Q: The target is the anti-sigma factor antagonist from Leptospira: MSGKERVVISLNYEVLNGDHENLRAFLNSHLEGSPSLVVLDLQEVQVLTSIALGALVAFANRLRSQGTRLETVNVSPKLLEIIKIVSLDQTLGIR

The starting minibinder is: SRDEREIESFRRQVERLGREPLPARTFRRIAIELAAIARRLRDQLIDRDKRLLGEVIRIFDDLLAVVEAYVDRNS

Structure prediction before any mutation:
Amino acid sequence: MSGKERVVISLNYEVLNGDHENLRAFLNSHLEGSPSLVVLDLQEVQVLTSIALGALVAFANRLRSQGTRLETVNVSPKLLEIIKIVSLDQTLGIR
Amino acid sequence: SRDEREIESFRRQVERLGREPLPARTFRRIAIELAAIARRLRDQLIDRDKRLLGEVIRIFDDLLAVVEAYVDRNS
Repeated sequence: MSGKERVVISLNYEVLNGDHENLRAFLNSHLEGSPSLVVLDLQEVQVLTSIALGALVAFANRLRSQGTRLETVNVSPKLLEIIKIVSLDQTLGIR
Repeated sequence: SRDEREIESFRRQVERLGREPLPARTFRRIAIELAAIARRLRDQLIDRDKRLLGEVIRIFDDLLAVVEAYVDRNS
């Protein structure tokens, strides 16, 4: 069946500031339905730690290897500029 | 060790970026280069040395803080 299965993962500081493995498990739990598109929603987040950013990048790379599309939305202007400076905007599929 | 020397060099460069008043274009160029170094070191260490990987992660946190301060000053 052609999948229009879209999953939105809303991120907040409680999830992002937890340890790396908990964040990875949280992200991966959204893949049980084998979605064709995953959307990361950063509306509630203004900054990312390196641990959180690393986990998001690892997740993005996993989705790419599986052929699953990734988009990241509602990124604040400040966070977007930081992500661009560290050259991760394409990896994270920033819209 | 070589890994430890590379990590110390990375730390010093991040510290220097945070201290020096630089033109915006120069700041951005150096920050991009340091982010690339962080990724390379992470790739080198991720299945080899958890302690040194932890040090690289902390230095990258420092780089993110330096970049954030720069963005705050120039927004």

A: Every structure and binding effect discussed here is a computational prediction, not a measurement.

Q: Do the swaps Y70->I and D72->E weaken or strengthen the binder's grip?

A: They weaken the predicted grip. On the binder's third helix, Y70 rests against target I85 and D72 forms a salt bridge with target K78. Isoleucine removes the aromatic ring, while glutamate carries the same charge farther out. The variant has no reliable bound structure to show which matters. The starting design remains the parent, the best so far and the base for further swaps.

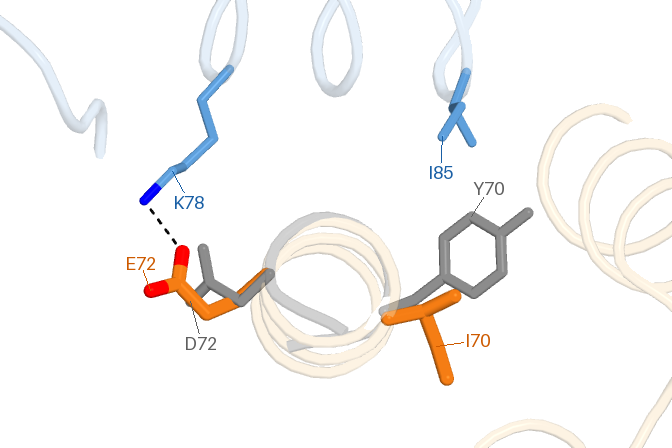
Binder Y70->I and D72->E near target K78 and I85, with old side chains gray, new ones orange and target residues blue. Throughout, dashed lines are the polar contacts of just the one model drawn; the discussion ignores those that don't recur across predictions.

Q: What happens to affinity with R28->Y, F60->T and D72->L?

A: Predicted affinity falls sharply, and the binder's placement becomes uncertain. In the parent, R28 on the second helix pairs with target E81 and touches I85, while binder F60 lies against target V86. Neutral replacements cannot keep the salt bridges to target E81 and K78, and threonine offers much less nonpolar surface than phenylalanine.

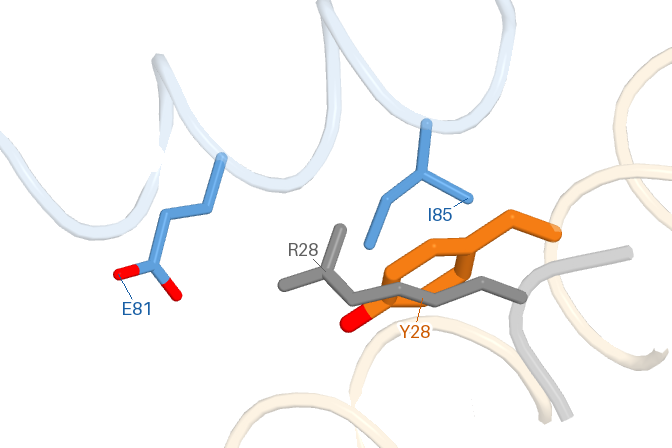
Binder R28->Y beside target E81 and I85.

Q: Does binding rise after L64->H and D72->K?

A: No, it is predicted to fall steeply, with no dependable pose. Binder L64 sits among target S50, L53 and V86, a largely nonpolar patch that probably suits histidine poorly. Lysine at binder position 72 would also face the like charge of target K78.

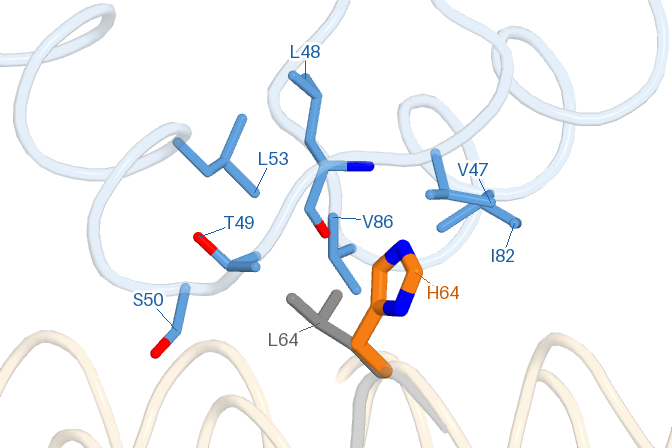
Binder L64->H, overlaid on the parent's pose, near target S50, L53 and V86.

Q: Do L64->M and V71->M loosen or tighten the grip?

A: They loosen the modelled grip greatly. Binder V71 fits against target K78 and I82. Both swaps stay hydrophobic but exchange branched side chains for longer, flexible ones. Shape may therefore matter, though the new contacts cannot be established.

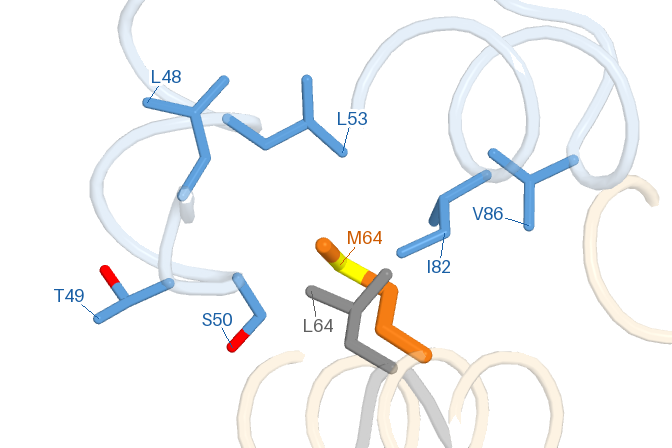
Binder L64->M among target S50, L53, I82 and V86.

Q: How does affinity respond to F60->M, L64->D and D72->Y?

A: Computed affinity drops heavily, leaving no credible docking. Aspartate would put a charge where binder L64 meets target L53 and V86, and burying a charge is usually costly. The binder also loses its ring at 60 and its acid at 72, so the blame cannot be assigned.

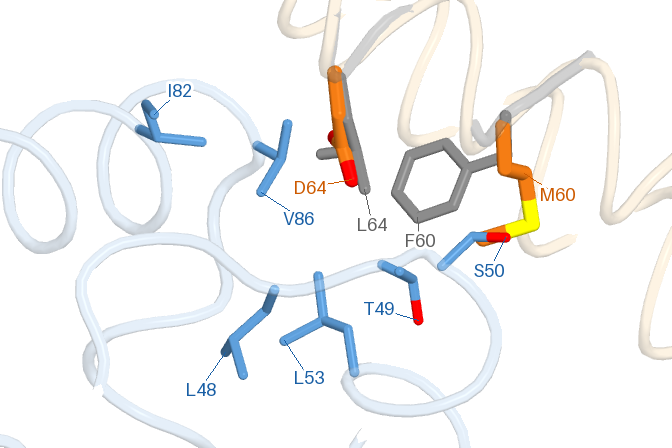
Binder L64->D and F60->M, overlaid on the parent's pose, near target S50, L53 and V86.

Q: Does binding increase with R28->W, A35->K and L64->I?

A: No, a large decrease is predicted, without a settled pose. Tryptophan cannot form the salt bridge to target E81. Small binder A35 lies against target V86, where lysine may be crowded, and isoleucine moves the branch at binder position 64 closer to the backbone.

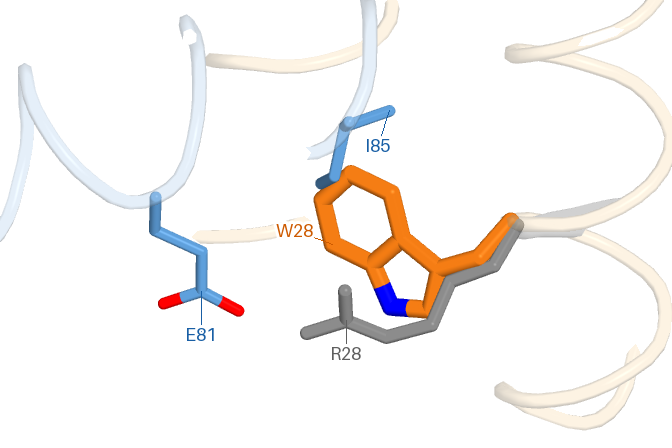
Binder R28->W, overlaid on the parent's pose, beside target E81 and I85.

Q: Is the grip weaker or stronger with I32->V, R42->E and F60->V?

A: Much weaker, by prediction. Binder I32 only grazes target I85 and S87, and binder R42 has no consistent partner. Shrinking F60, which leans on target V86, is a plausible cause, but the variant cannot be placed well enough to tell.

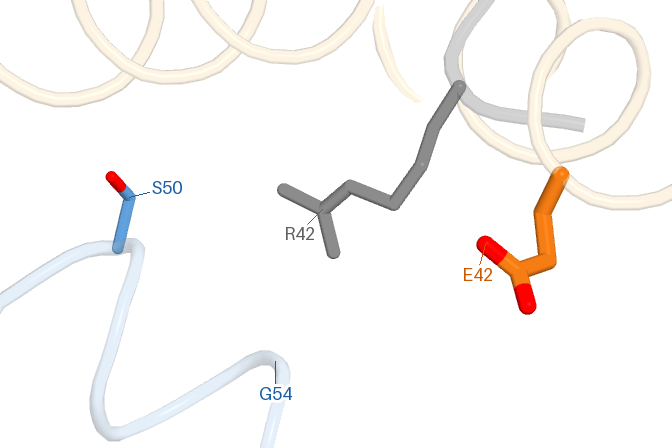
Binder R42->E, overlaid on the parent's pose, near target S50 and G54.

Q: What do R42->A, Y70->L and D72->A do to affinity?

A: Expected affinity falls a long way, and the bound arrangement is unclear. Alanine and leucine suit helices, but the binder gives up both the ring against target I85 and the charge paired with target K78, which may explain the loss.

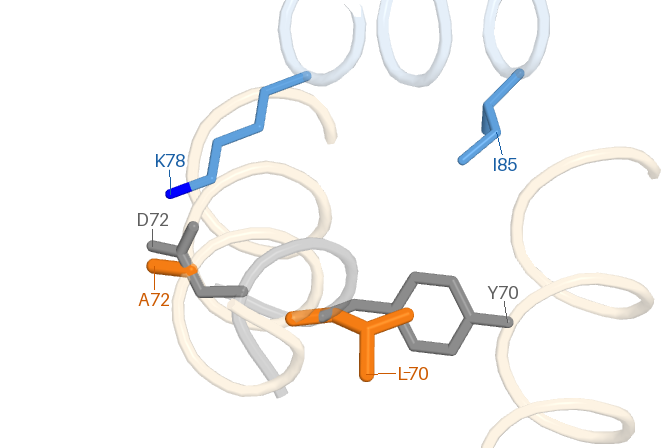
Binder D72->A and Y70->L beside target K78 and I85.

Q: Does binding go up after A35->E, E68->D and V71->A?

A: No, predicted binding goes far down, with no trustworthy pose. Binder E68 forms a salt bridge with target K78 and lies along I82. Shortening it and binder V71 may leave that patch poorly covered, while glutamate at 35 brings bulk and charge toward nonpolar target V86.

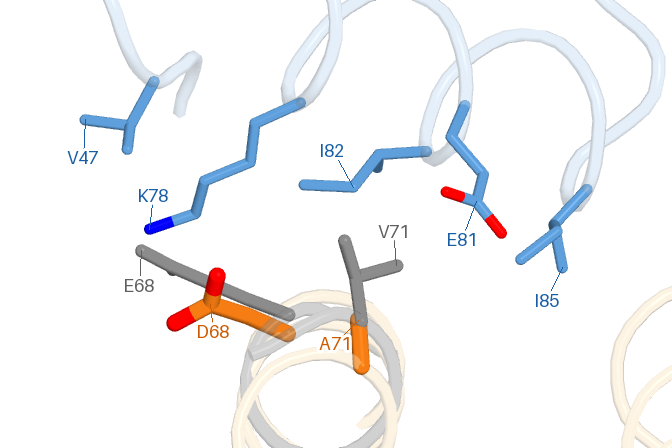
Binder V71->A and E68->D, overlaid on the parent's pose, near target K78 and I82.

Q: Do I32->A and E68->S weaken or strengthen the grip?

A: They greatly strengthen the predicted grip. Binder A32 only brushes target I85 and S87, as isoleucine does. Binder S68 makes a hydrogen bond to target K78, replacing the salt bridge and the contact with target I82. Smaller side chains may let the helices settle better, but these contacts do not explain so large a gain, and neither swap is tested alone. Both carry forward in the new parent.

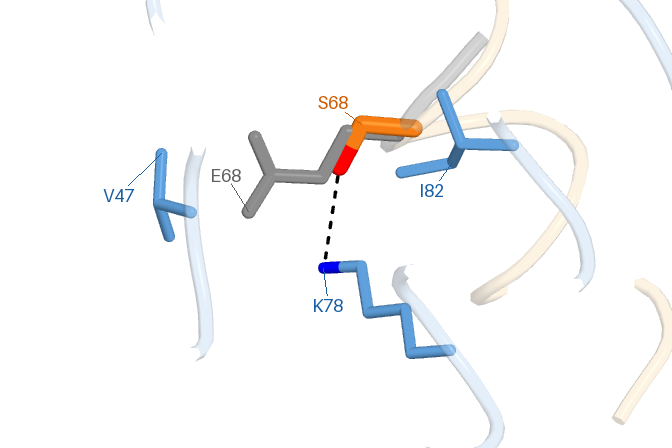
Binder E68->S near target V47, K78 and I82.

Q: What happens to affinity when this parent takes A31->G, S68->A and V71->K?

A: Modelled affinity falls sharply, and no pose is convincing. Alanine lacks the hydroxyl that bonds to target K78. Binder V71, now against target K78 and E81, becomes long and charged. Binder A31 scarcely reaches target I85, but glycine there could destabilize the second helix.

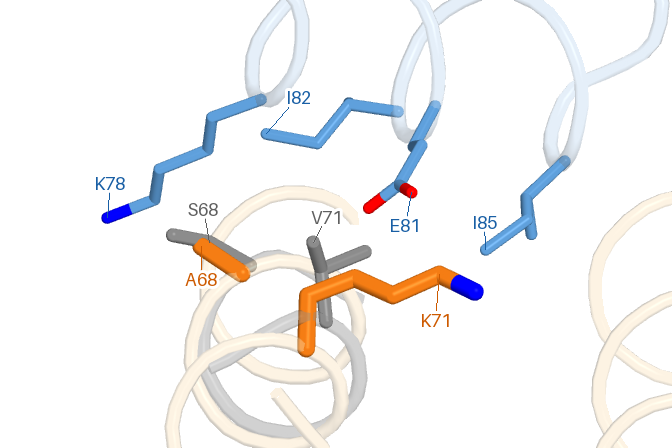
Binder V71->K and S68->A near target K78, E81 and I82.

Q: Does binding rise with F60->L, S68->M and V71->A?

A: No, computed binding falls steeply. In this parent, F60 lies against target S50 and L53. Smaller side chains at binder positions 60 and 71 probably reduce packing, and methionine cannot donate serine's hydroxyl to the interface. The variant's own contacts are unresolved.

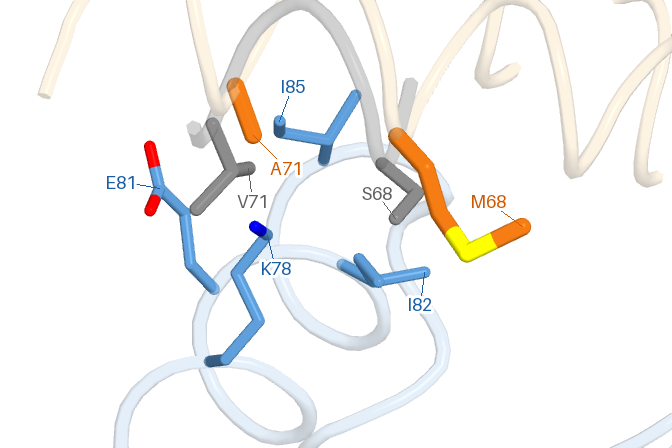
Binder V71->A and S68->M near target K78, E81 and I82.

Q: Do S68->E and D72->W loosen or tighten the hold on the target?

A: They loosen it greatly in the prediction. Binder E68 touches target I82 but does not replace serine's hydrogen bond to K78. Binder W72 rests on that lysine without a salt bridge. Losing both polar links is a likely cause, though the return to glutamate cannot be judged separately.

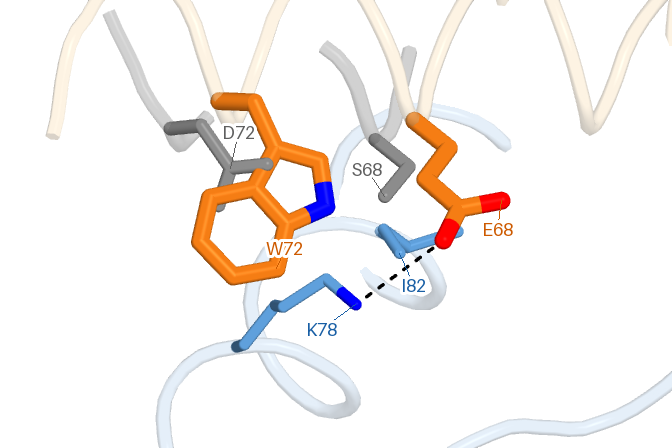
Binder S68->E and D72->W beside target K78 and I82.

Q: How does affinity change with I7->V and Q44->R?

A: Predicted affinity holds about steady. Binder positions 7 and 44, on the first and second helices, make no lasting target contact before or after, which fits the result. The parent is kept without these swaps.

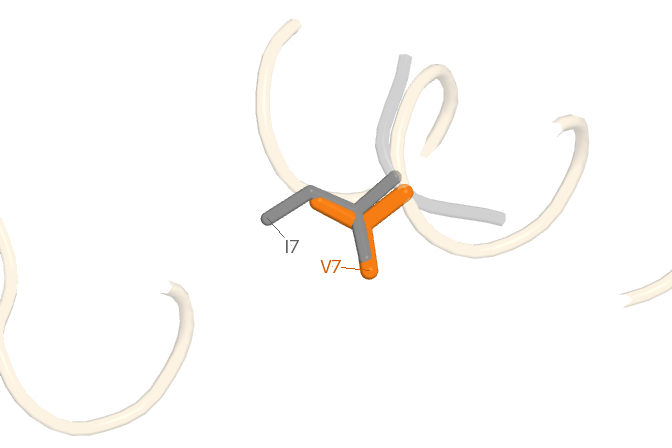
Binder I7->V, with no target residue close enough to draw.

Q: Does binding increase after F60->T, D61->N and V71->H?

A: No, it is expected to fall greatly, and the binder has no clear placement. Binder D61 makes hydrogen bonds to the backbone and side chain of target S50, which neutral asparagine may hold less well. The other swaps put more polar groups at two packing positions.

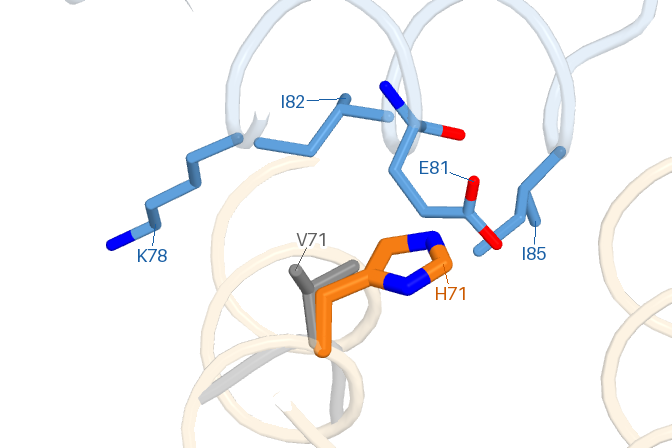
Binder V71->H, overlaid on the parent's pose, near target K78, E81 and I82.

Q: Is the grip weaker or stronger with A35->G and L64->I?

A: The computed grip is far weaker. Binder G35 hardly reaches target V86, while binder I64 keeps target S50 and L53 and adds V86. Contacts shift elsewhere too: binder A32 gains a backbone hydrogen bond with target I85, and binder F60 and L63 meet target L88 and V86, respectively. However, binder I57 loses its backbone hydrogen bond to target S50 and its contact with I51, and binder F60 leaves S50. The losses may outweigh the gains.

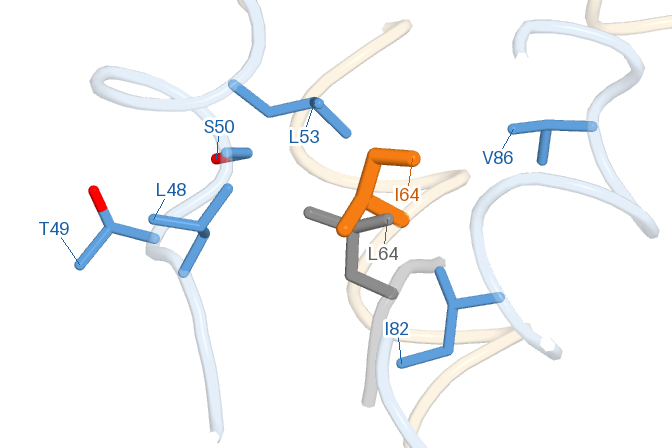
Binder L64->I among target S50, L53 and V86.

Q: What happens to affinity with R39->L, F60->W and V66->I?

A: Predicted affinity rises. R39 has no stable partner in the parent, whereas L39 nestles against nonpolar target V57 and L88. Binder W60 keeps target S50 and L53 and extends over G54, whose lack of a side chain leaves room for a broad ring. Binder position 66 stays off the interface. Elsewhere, binder R42 and I46 meet target G54 and H20, respectively, though binder D47 nears the like charge of target E21. Added packing probably explains the gain, but no swap is isolated. All three are kept.

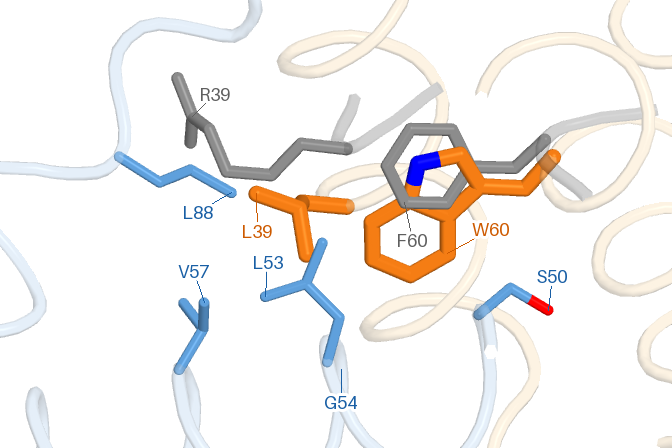
Binder F60->W and R39->L near target S50, L53, G54, V57 and L88.

Q: Which design ranks best overall?

A: The one carrying I32->A, R39->L, F60->W, V66->I and E68->S. It is predicted to bind far better than the start, with a confidently modelled interface.

Its sequence is: SRDEREIESFRRQVERLGREPLPARTFRRIAAELAAIALRLRDQLIDRDKRLLGEVIRIWDDLLAIVSAYVDRNS

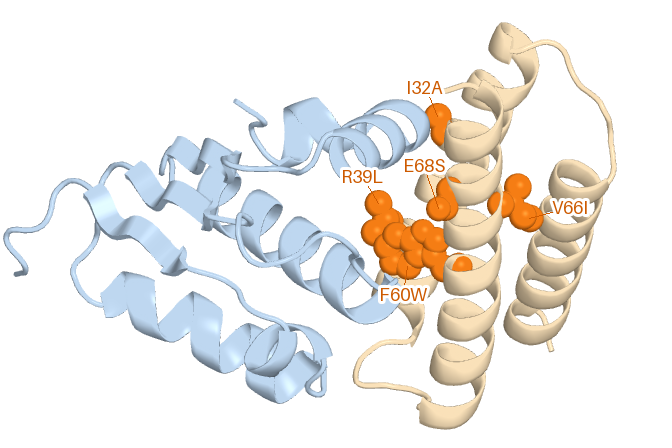
The final complex, with the target pale blue, the binder pale orange and side chains that differ from the start as orange spheres.

Q: What does this target want from a binder?

A: The predictions favor closely fitted nonpolar side chains across two target helices. That means a large aromatic at binder position 60 and leucine at 64 over target S50 and L53, and leucine at 39 against target V57 and L88. Small binder A32 and A35 sit against target V86, while binder V67, Y70 and V71 together cover target E81, I82 and I85.

Around that core, they favor matched polar partners: binder D61 and the backbone of I57 for target S50, binder S68 and D72 for target K78, binder R28 for target E81, and binder D47 for target R24.

They disfavor variants that shrink the binder's ring at 60, replace L64, Y70 or V71, put charge or glycine at 35, or give up the polar links to target S50 and K78. Because the swaps come in groups, each preference for a single position remains an inference.